# Substitutions in a minibinder against a bacterial FCP1 homology domain-containing protein

The target, a bacterial FCP1 homology domain-containing protein: MIKVITFDLDGVYFPNGKANFISALGKLGISEDEVKRVFLKSPQMNQQYKNGKMTDEKYWSWAVKEWRLDKPWQEIVKLMIDGYDVNESVVATVKSLREKGYKTAICSNNFPARVNGLQEKFGFLNNFDIAVFSYEVGVNKPDRKIFETLAKKSQVEPSSIVFADDNPDNLIGAKEVGITTFLYEGFDKYLEQLKSVGIDV

The starting minibinder, 78 residues long: EEFLTLREFRDAVAEFAALKKQAEAVGSEEEYREVARSIKRYVKKLGSSESAKRIADSYKQRFDLRLRQLRRAERRAQ

A model of the two together, with the target as the first chain:
Amino acid sequence: MIKVITFDLDGVYFPNGKANFISALGKLGISEDEVKRVFLKSPQMNQQYKNGKMTDEKYWSWAVKEWRLDKPWQEIVKLMIDGYDVNESVVATVKSLREKGYKTAICSNNFPARVNGLQEKFGFLNNFDIAVFSYEVGVNKPDRKIFETLAKKSQVEPSSIVFADDNPDNLIGAKEVGITTFLYEGFDKYLEQLKSVGIDV
Amino acid sequence: EEFLTLREFRDAVAEFAALKKQAEAVGSEEEYREVARSIKRYVKKLGSSESAKRIADSYKQRFDLRLRQLRRAERRAQ
């Protein structure tokens, strides 16, 4: 029944990248609150850049000015990418499920500089059959349009797709489309949830 | 809205990464010009979809930084 399995990126496939970037900016003298305000909480990030309404240059030049850094913004993007590693257990699971005949998918609120940089560094998209990014769709989770796009690209019934997210609001949009959802509470629990719907993990 | 397929996306990132390595290997703006022609040809081949444009723009901005570095190095050597 389940044919398509999603995996989240930050906090799952890439467990440390956000935290390492925030820490690295802190070493440049920016308070953690100011780092988070600009990078995690700002409308510029969440309502513009992640929605495809700002270019890499426009967002990162603005962020560099907000943080009062005297550096080319390209160096700050590199600093972000340099902080990323992979969870090898998650990578192995993704590859194993594909080898067993499942399709693997991404549905991610993200932005071009990070996706492109991480593909360059790790080739992570090579391990997935489907990828849906908010900046290409024009909306973030929980907007139903991103989940409609996931279903369309998957070319299966929505109920054959598993989507997990740690934010319950994001599950609402997926449920509206008919996607099978789990509240994400850690990777070991996610594997248990996958087993509960007959996935051979 | 036009999307690259996932394969096209991966191929574009790989090609731009290779072009970035070529750009990093040159030592002057004059040497950079051949890489710049290759970048321009590939951008044209990649097409005009929003996905294609976003990838090209992301890498263009990295190439622009490299070009500025080469120009500064040449000014210091004069």
């Amino acid at each position: 029944m389940i044919k398509v399995i999603t995996f989240d990126l930050d906090g799952v496939y890439f467990p440390n990248g956000k935290a390492n970037f925030i820490s690295a900016l802190g070493k440049l003298g920016i308070s953690e609150d100011e780092v988070k305000r600009v990078f995690l909480k700002s409308p510029q990030m969440n309502q513009q850049y992640k929605n495809g309404k700002m270019t890499d240059e426009k967002y990162w030049s603005w962020a560099v000015k907000e943080w009062r850094l005297d550096k080319p913004w390209q160096e700050i993007v590199k600093l972000m990418i340099d902080g990323y590693d992979v969870n090898e257990s998650v990578v192995a699971t993704v590859k194993s499920l594909r080898e067993k005949g499942y399709k693997t998918a991404i549905c991610s609120n993200n932005f071009p500089a990070r996706v492109n940089g991480l593909q360059e560094k790790f080739g992570f998209l090579n391990n997935f059959d489907i990828a849906v990014f908010s900046y290409e769709v024009g909306v973030n989770k929980p907007d139903r349009k991103i989940f409609e796009t996931l279903a369309k690209k998957s070319q299966v019934e929505p109920s054959s797709i598993v989507f997990a997210d740690d934010n319950p609001d994001n599950l609402i949009g997926a449920k509206e489309v008919g996607i099978t959802t789990f509240l994400y509470e850690g990777f070991d629990k996610y594997l248990e949830q996958l087993k509960s719907v007959g996935i051979d993990v | 809205e036009e999307f690259l397929t996932l394969r096209e996306f991966r191929d574009a990132v790989a090609e731009f990464a290779a072009l970035k390595k070529q750009a990093e290997a040159v030592g002057s703006e004059e040497e950079y010009r051949e890489v710049a022609r290759s970048i321009k040809r590939y951008v044209k081949k990649l097409g005009s979809s929003e996905s294609a444009k976003r990838i090209a723009d992301s890498y263009k901005q990295r190439f622009d930084l490299r070009l500025r570095q080469l120009r500064r190095a040449e000014r210091r050597a004069q």

The binder lay against the target mainly through its first and third helices. On helix 1, L6, F9 and R10 covered a largely hydrophobic patch around target V115, L125, I130 and A131, while V13, A17 and K20 gathered around target E120. F3, in the preceding loop, rested on target E136 and V137. Helix 3 followed a more polar surface, from target Y135 and E136 past D56 and E57 to W73 and Q74.

All structures here were predicted, and each effect on binding was assessed computationally from those models rather than measured.

## 1. K20M + R68P

In the starting design, binder K20 formed a salt bridge with target E120, and R68 on helix 3 only grazed target Q74. Predicted binding was essentially unchanged by the two substitutions, so the start remained the current lead.

Neither new residue held a stable contact, and binder R54 traded its hydrogen bond to the target Y135 backbone for packing against P112. The contacts do not explain why losing a salt bridge and placing a proline in a helix were tolerated.

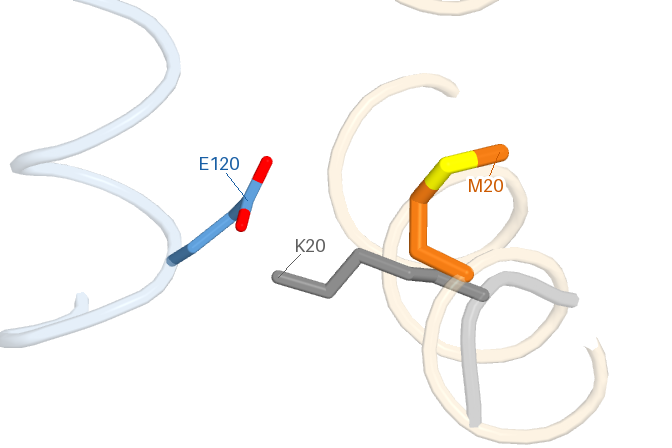
K20M near target E120, with the old side chain in gray, the new one in orange and the target residue in blue. The close-ups each come from a single predicted structure, whose polar contacts are dashed; only those that persist from model to model count as bonds in the text.

## 2. R54Q + R62F

Both arginines belonged to helix 3: R54 lay against target Y135 and hydrogen-bonded to its backbone, while R62 paired with target E120. This candidate was a better predicted binder and became the current lead.

Q54 preserved both interactions with Y135, F62 found no lasting partner, and binder D57 came against target T55. An amide evidently sufficed for the backbone bond, and the R62 salt bridge appeared dispensable. The gain has no clear source in these contacts and cannot be assigned to either substitution.

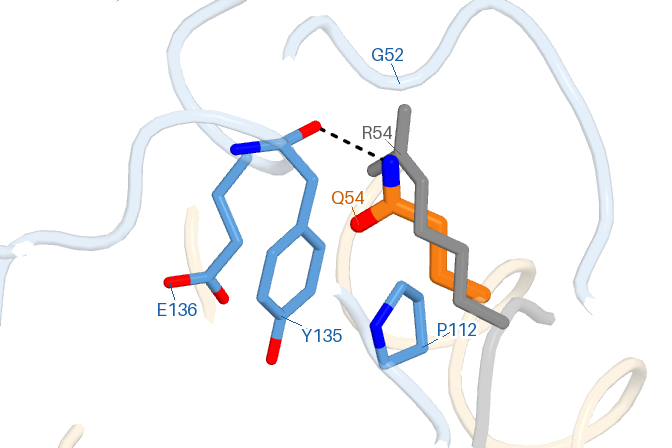
R54Q with target G52, P112, Y135 and E136.

## 3. Q61S

Binder Q61, further along helix 3, hydrogen-bonded to target E57 and leaned on E57 and W73. Serine was computed to be favorable here and was carried forward.

S61 gave up E57 but stayed against W73, and its backbone formed a hydrogen bond with target Q74. The shorter side chain may have let the helix settle more comfortably beside these two residues.

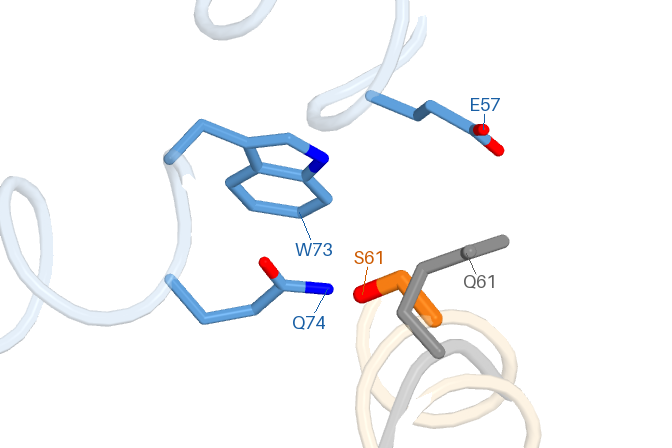
Q61S with target E57, W73 and Q74.

## 4. F3I + K20Q

In the current lead, the ring of binder F3 spanned target E136, V137, T149 and K153, and K20 still paired with target E120. The result was a far poorer predicted binder, and it was set aside.

I3 reached only E136, while Q20 merely brushed E120. Because the first candidate had tolerated losing K20, the missing ring is a tempting explanation. However, that candidate still had R62, whereas this one had no salt bridge to E120 left, so either substitution or both could be responsible.

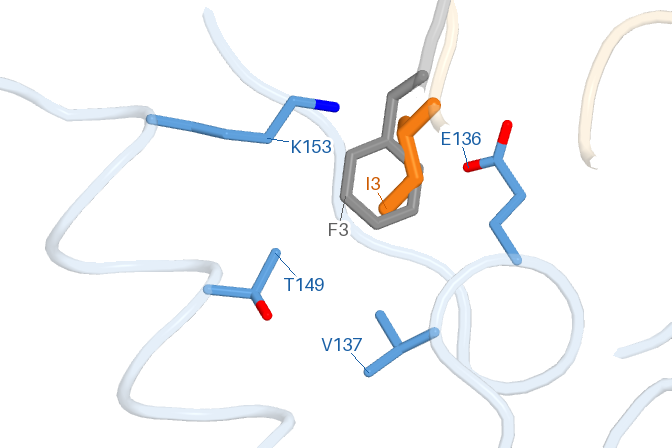
F3I with target E136, V137, T149 and K153.

## 5. A17R

The methyl group of binder A17, on helix 1, sat against target E120. Replacing it with arginine was computed to be unfavorable, and alanine stayed.

R17 also lay against E120 but formed no salt bridge, despite the complementary charge. Elsewhere, the hydrogen bond from binder S51 to target E136 gave way to simple packing. The bulkier residue may have nudged the binder out of its preferred position.

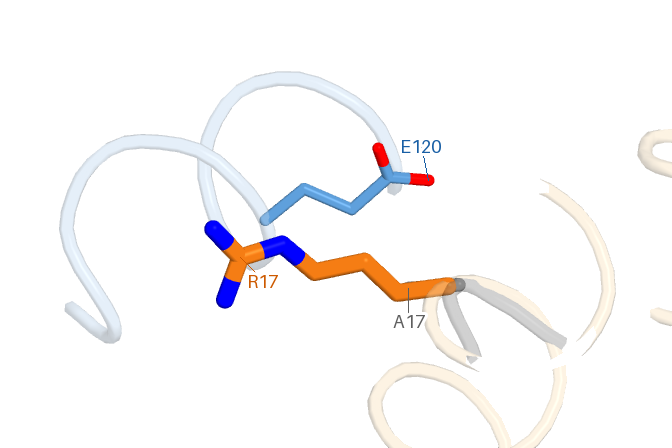
A17R beside target E120.

## 6. D57N

Binder D57 on helix 3 made only glancing contact with target T55. Swapping the acid for its amide made no appreciable difference to predicted binding, and the current lead was retained.

N57 had no persistent contact with the target, which suggests a peripheral position where charge mattered little.

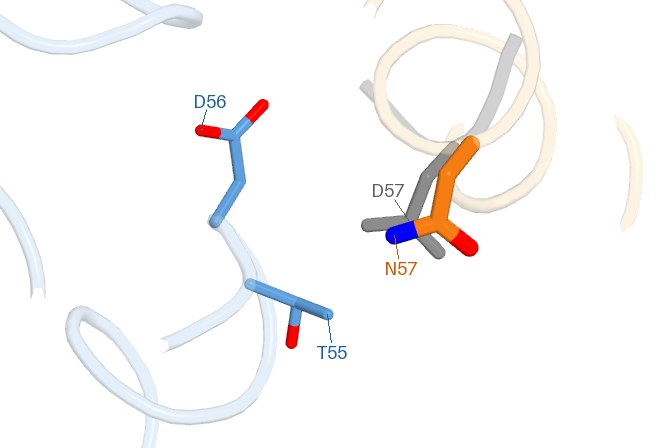
D57N near target T55 and D56.

## 7. Q54F

Binder Q54 rested on target Y135 and donated a hydrogen bond to its backbone. With phenylalanine, the candidate was neither a better nor a poorer predicted binder, so Q54 was kept.

The ring lost the hydrogen bond but spread across target G52, P112, Y135 and E136. Broader packing probably made up for the polar interaction.

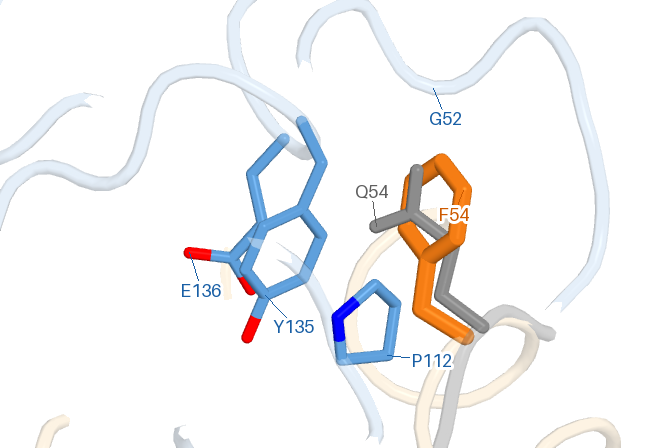
Q54F among target G52, P112, Y135 and E136.

## 8. Y59Q

From helix 3, binder Y59 packed against target N116 and E120 and hydrogen-bonded to E120. Glutamine gave a poorer predicted binder and was not adopted.

Q59 retained only a faint contact with N116. Although glutamine can donate hydrogen bonds, it likely lacked the reach and the broad, rigid surface that let tyrosine engage both residues.

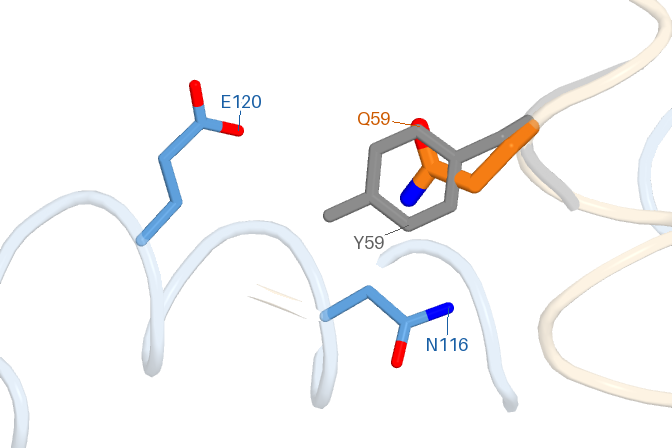
Y59Q with target N116 and E120.

## 9. L6E + R10L

Binder L6 nestled among target L125, F128, D129, I130 and A131, and R10, a helical turn away, lay across target L125 and N126. Together the substitutions were computed to be strongly unfavorable, leaving the current lead in place.

The binder could no longer be placed reliably on the target, so no new contacts can be described. A carboxylate would plausibly be costly to bury in this hydrophobic patch, especially beside target D129, though removing R10 may also have contributed.

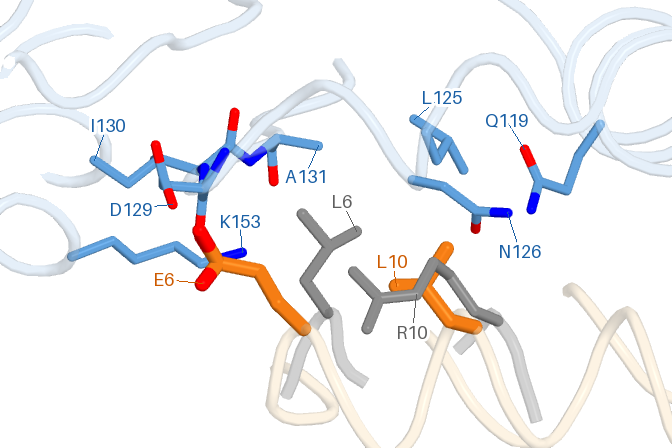
L6E + R10L with target Q119, L125, N126, D129, I130, A131 and K153.

## 10. Y59Q + S61T

Before these substitutions, binder Y59 engaged target N116 and E120, while S61 touched target W73 and bonded through its backbone to Q74. The pair produced a much poorer predicted binder and was dropped.

Q59 again only skimmed N116, and T61 kept the same contacts as serine. The penalty exceeded that of Y59Q alone, which suggests that threonine added a cost in this background. Its beta-branched side chain is not ideal in a helix, but the contacts themselves show no cause.

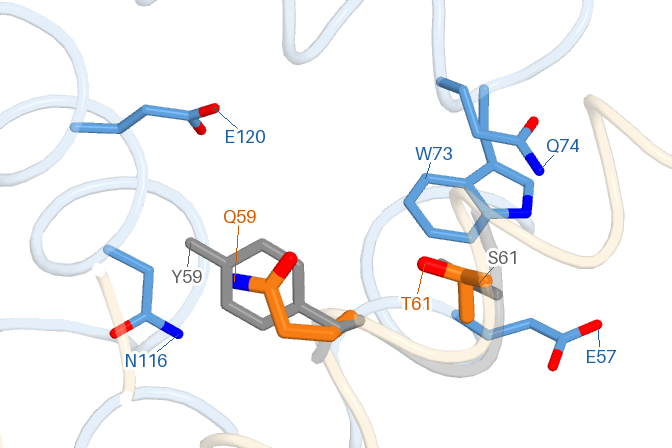
Y59Q + S61T with target E57, W73, Q74, N116 and E120.

## 11. L6V + E50R

Binder L6 occupied the patch between target L125 and A131, whereas E50 on helix 3 had no regular partner. This combination was computed to be favorable, and both substitutions entered the current lead.

V6 kept all of leucine's neighbors except F128, and binder F9 gained contact with target F133. R50 lay along target E136 and hydrogen-bonded to the backbone of E136 and V137. Replacing an acid with a positively charged hydrogen-bond donor should suit that spot, although this candidate alone could not separate the two effects.

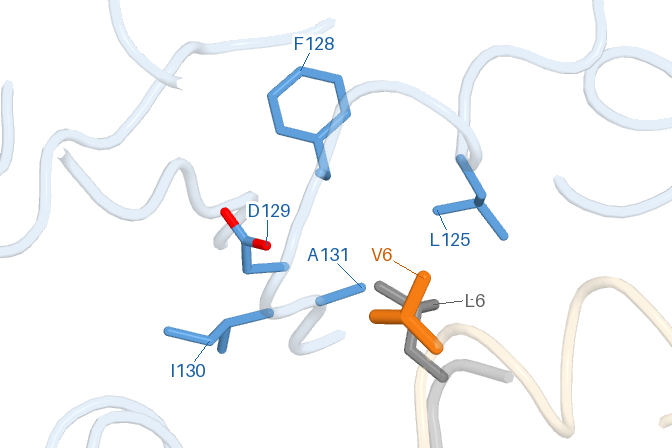
L6V with target L125, F128, D129, I130 and A131.

## 12. V6L

Binder V6, in contact with target L125, D129, I130 and A131, was changed back to leucine while R50 stayed. Predicted binding was about the same, and the current lead kept valine.

L6 regained target F128, but binder F9 lost target F133, and R50 lost its packing on target E136 and its bond to V137. Since valine and leucine performed alike here, the previous gain probably came mostly from E50R.

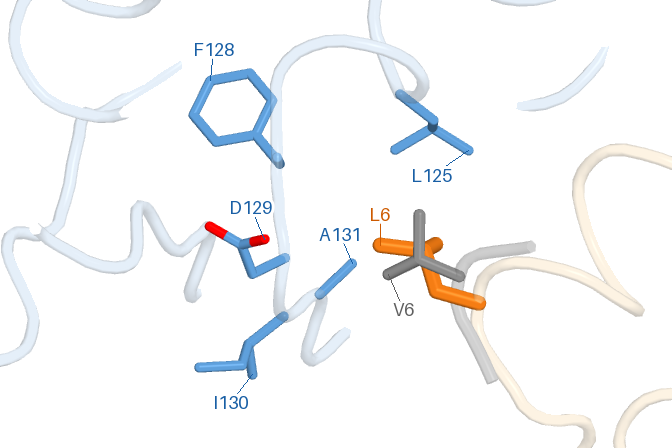
V6L with target L125, F128, D129, I130 and A131.

## 13. V6K + D57N

Binder V6 sat in the hydrophobic patch, and D57 lightly touched target T55. A far poorer predicted binder resulted, and neither substitution was kept.

K6 hydrogen-bonded to the target F128 backbone but packed only against L125. Binder F9 lost target F133, and R10 came away from target L125 and N126. As D57N had been neutral in an earlier lead, lysine is the likelier cause, its charge apparently disturbing the packing along helix 1.

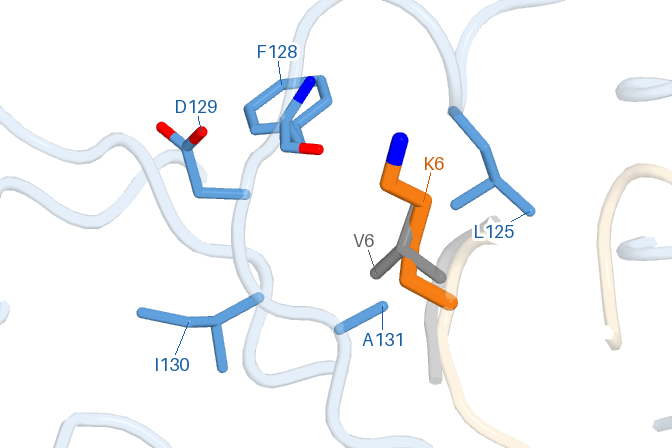
V6K with target L125, F128, D129, I130 and A131.

## 14. F9N + S51M

Binder F9 covered target V115, L125 and F133, and S51 hydrogen-bonded to target E136. The double substitution was computed to be highly unfavorable and was not carried forward.

N9 touched only L125. M51 packed against target F133, Y135 and E136 but lacked serine's hydrogen bond, and binder R50 lost its bond to the target V137 backbone. Removing an aromatic ring from a hydrophobic surface is a plausible cause, though the lost polar bonds may share the blame.

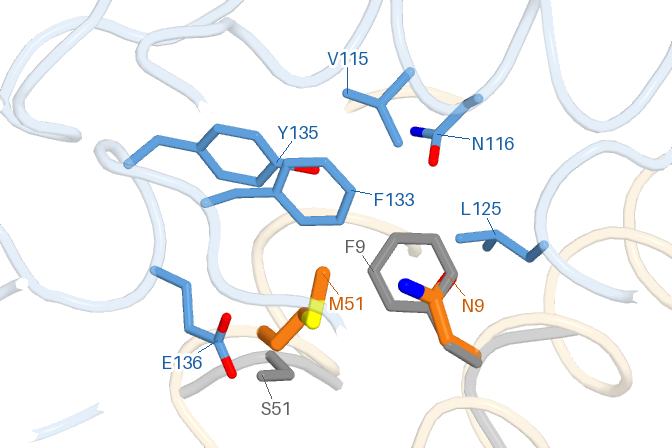
F9N + S51M with target V115, N116, L125, F133, Y135 and E136.

## 15. V6R + S58T

Binder V6 lay against target L125, D129, I130 and A131, while S58 on helix 3 hydrogen-bonded to target D56 and N116. This candidate was a much poorer predicted binder than the current lead, which stood.

T58 preserved both hydrogen bonds and added packing on N116. R6 bonded to the target F128 backbone and touched D129, but left its hydrophobic neighbors and approached the like-charged target R98. Binder F9 and R10 lost the same contacts as with K6, and new packing by V13 on target E120 and L65 on target P72 did not compensate. The pattern points toward position 6, although S58T was not tested alone.

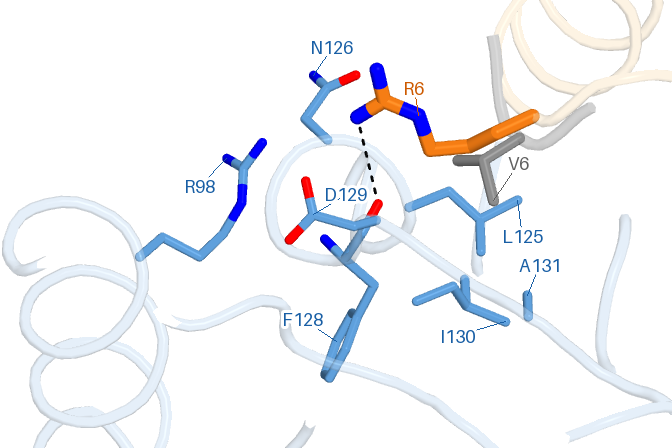
V6R with target R98, L125, N126, F128, D129, I130 and A131.

## 16. V6A

Binder V6, packed between target L125 and the D129 to A131 segment, was trimmed to alanine. The substitution was computed to be unfavorable, so valine remained.

A6 made only weak contacts across the patch, and binder F3 lost target K153. Being nonpolar was apparently not enough; the side chain also needed the bulk to fill the space.

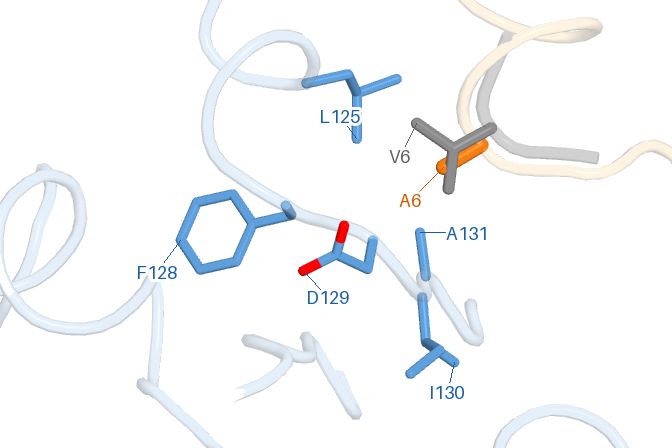
V6A with target L125, F128, D129, I130 and A131.

## The final design and what the target wants

The best design was candidate 11, carrying E50R + R54Q + Q61S + R62F on helix 3 and L6V on helix 1. It was a far better predicted binder than the start, with a confidently modelled interface.

Its sequence: EEFLTVREFRDAVAEFAALKKQAEAVGSEEEYREVARSIKRYVKKLGSSRSAKQIADSYKSFFDLRLRQLRRAERRAQ

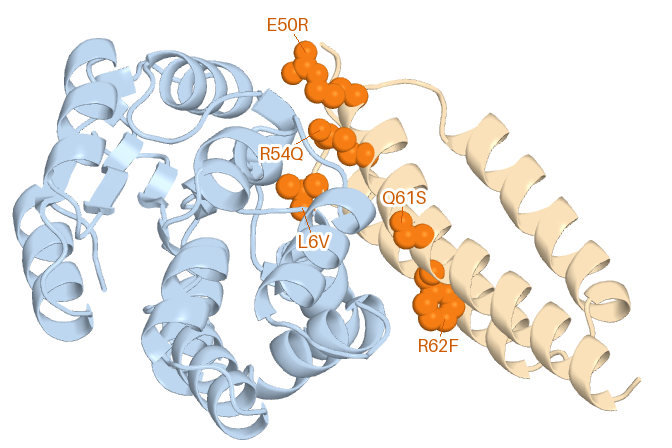
The whole final complex, with the target in pale blue, the binder in pale orange and the side chains that differ from the start as orange spheres.

The predictions favor a hydrophobic anchor on binder helix 1, with valine or leucine at position 6 against target L125, I130 and A131. They also support keeping the aromatic F3 and F9 and the long side chain of R10, although these were changed only in pairs. Around target E120, they favor a small residue at binder position 17 and tyrosine at 59, and K20 may matter when it supplies the only salt bridge.

Elsewhere on helix 3, the predictions favor mostly polar residues: arginine at 50 for the backbone of target E136 and V137, and serine at 61 beside target W73 and Q74. Binder S51 and S58 supplied further modelled hydrogen bonds, while position 54 accepted glutamine or phenylalanine and 57 an acid or its amide. The predictions argue against a charged or undersized residue at 6, arginine at 17 and glutamine at 59, particularly alongside threonine at 61.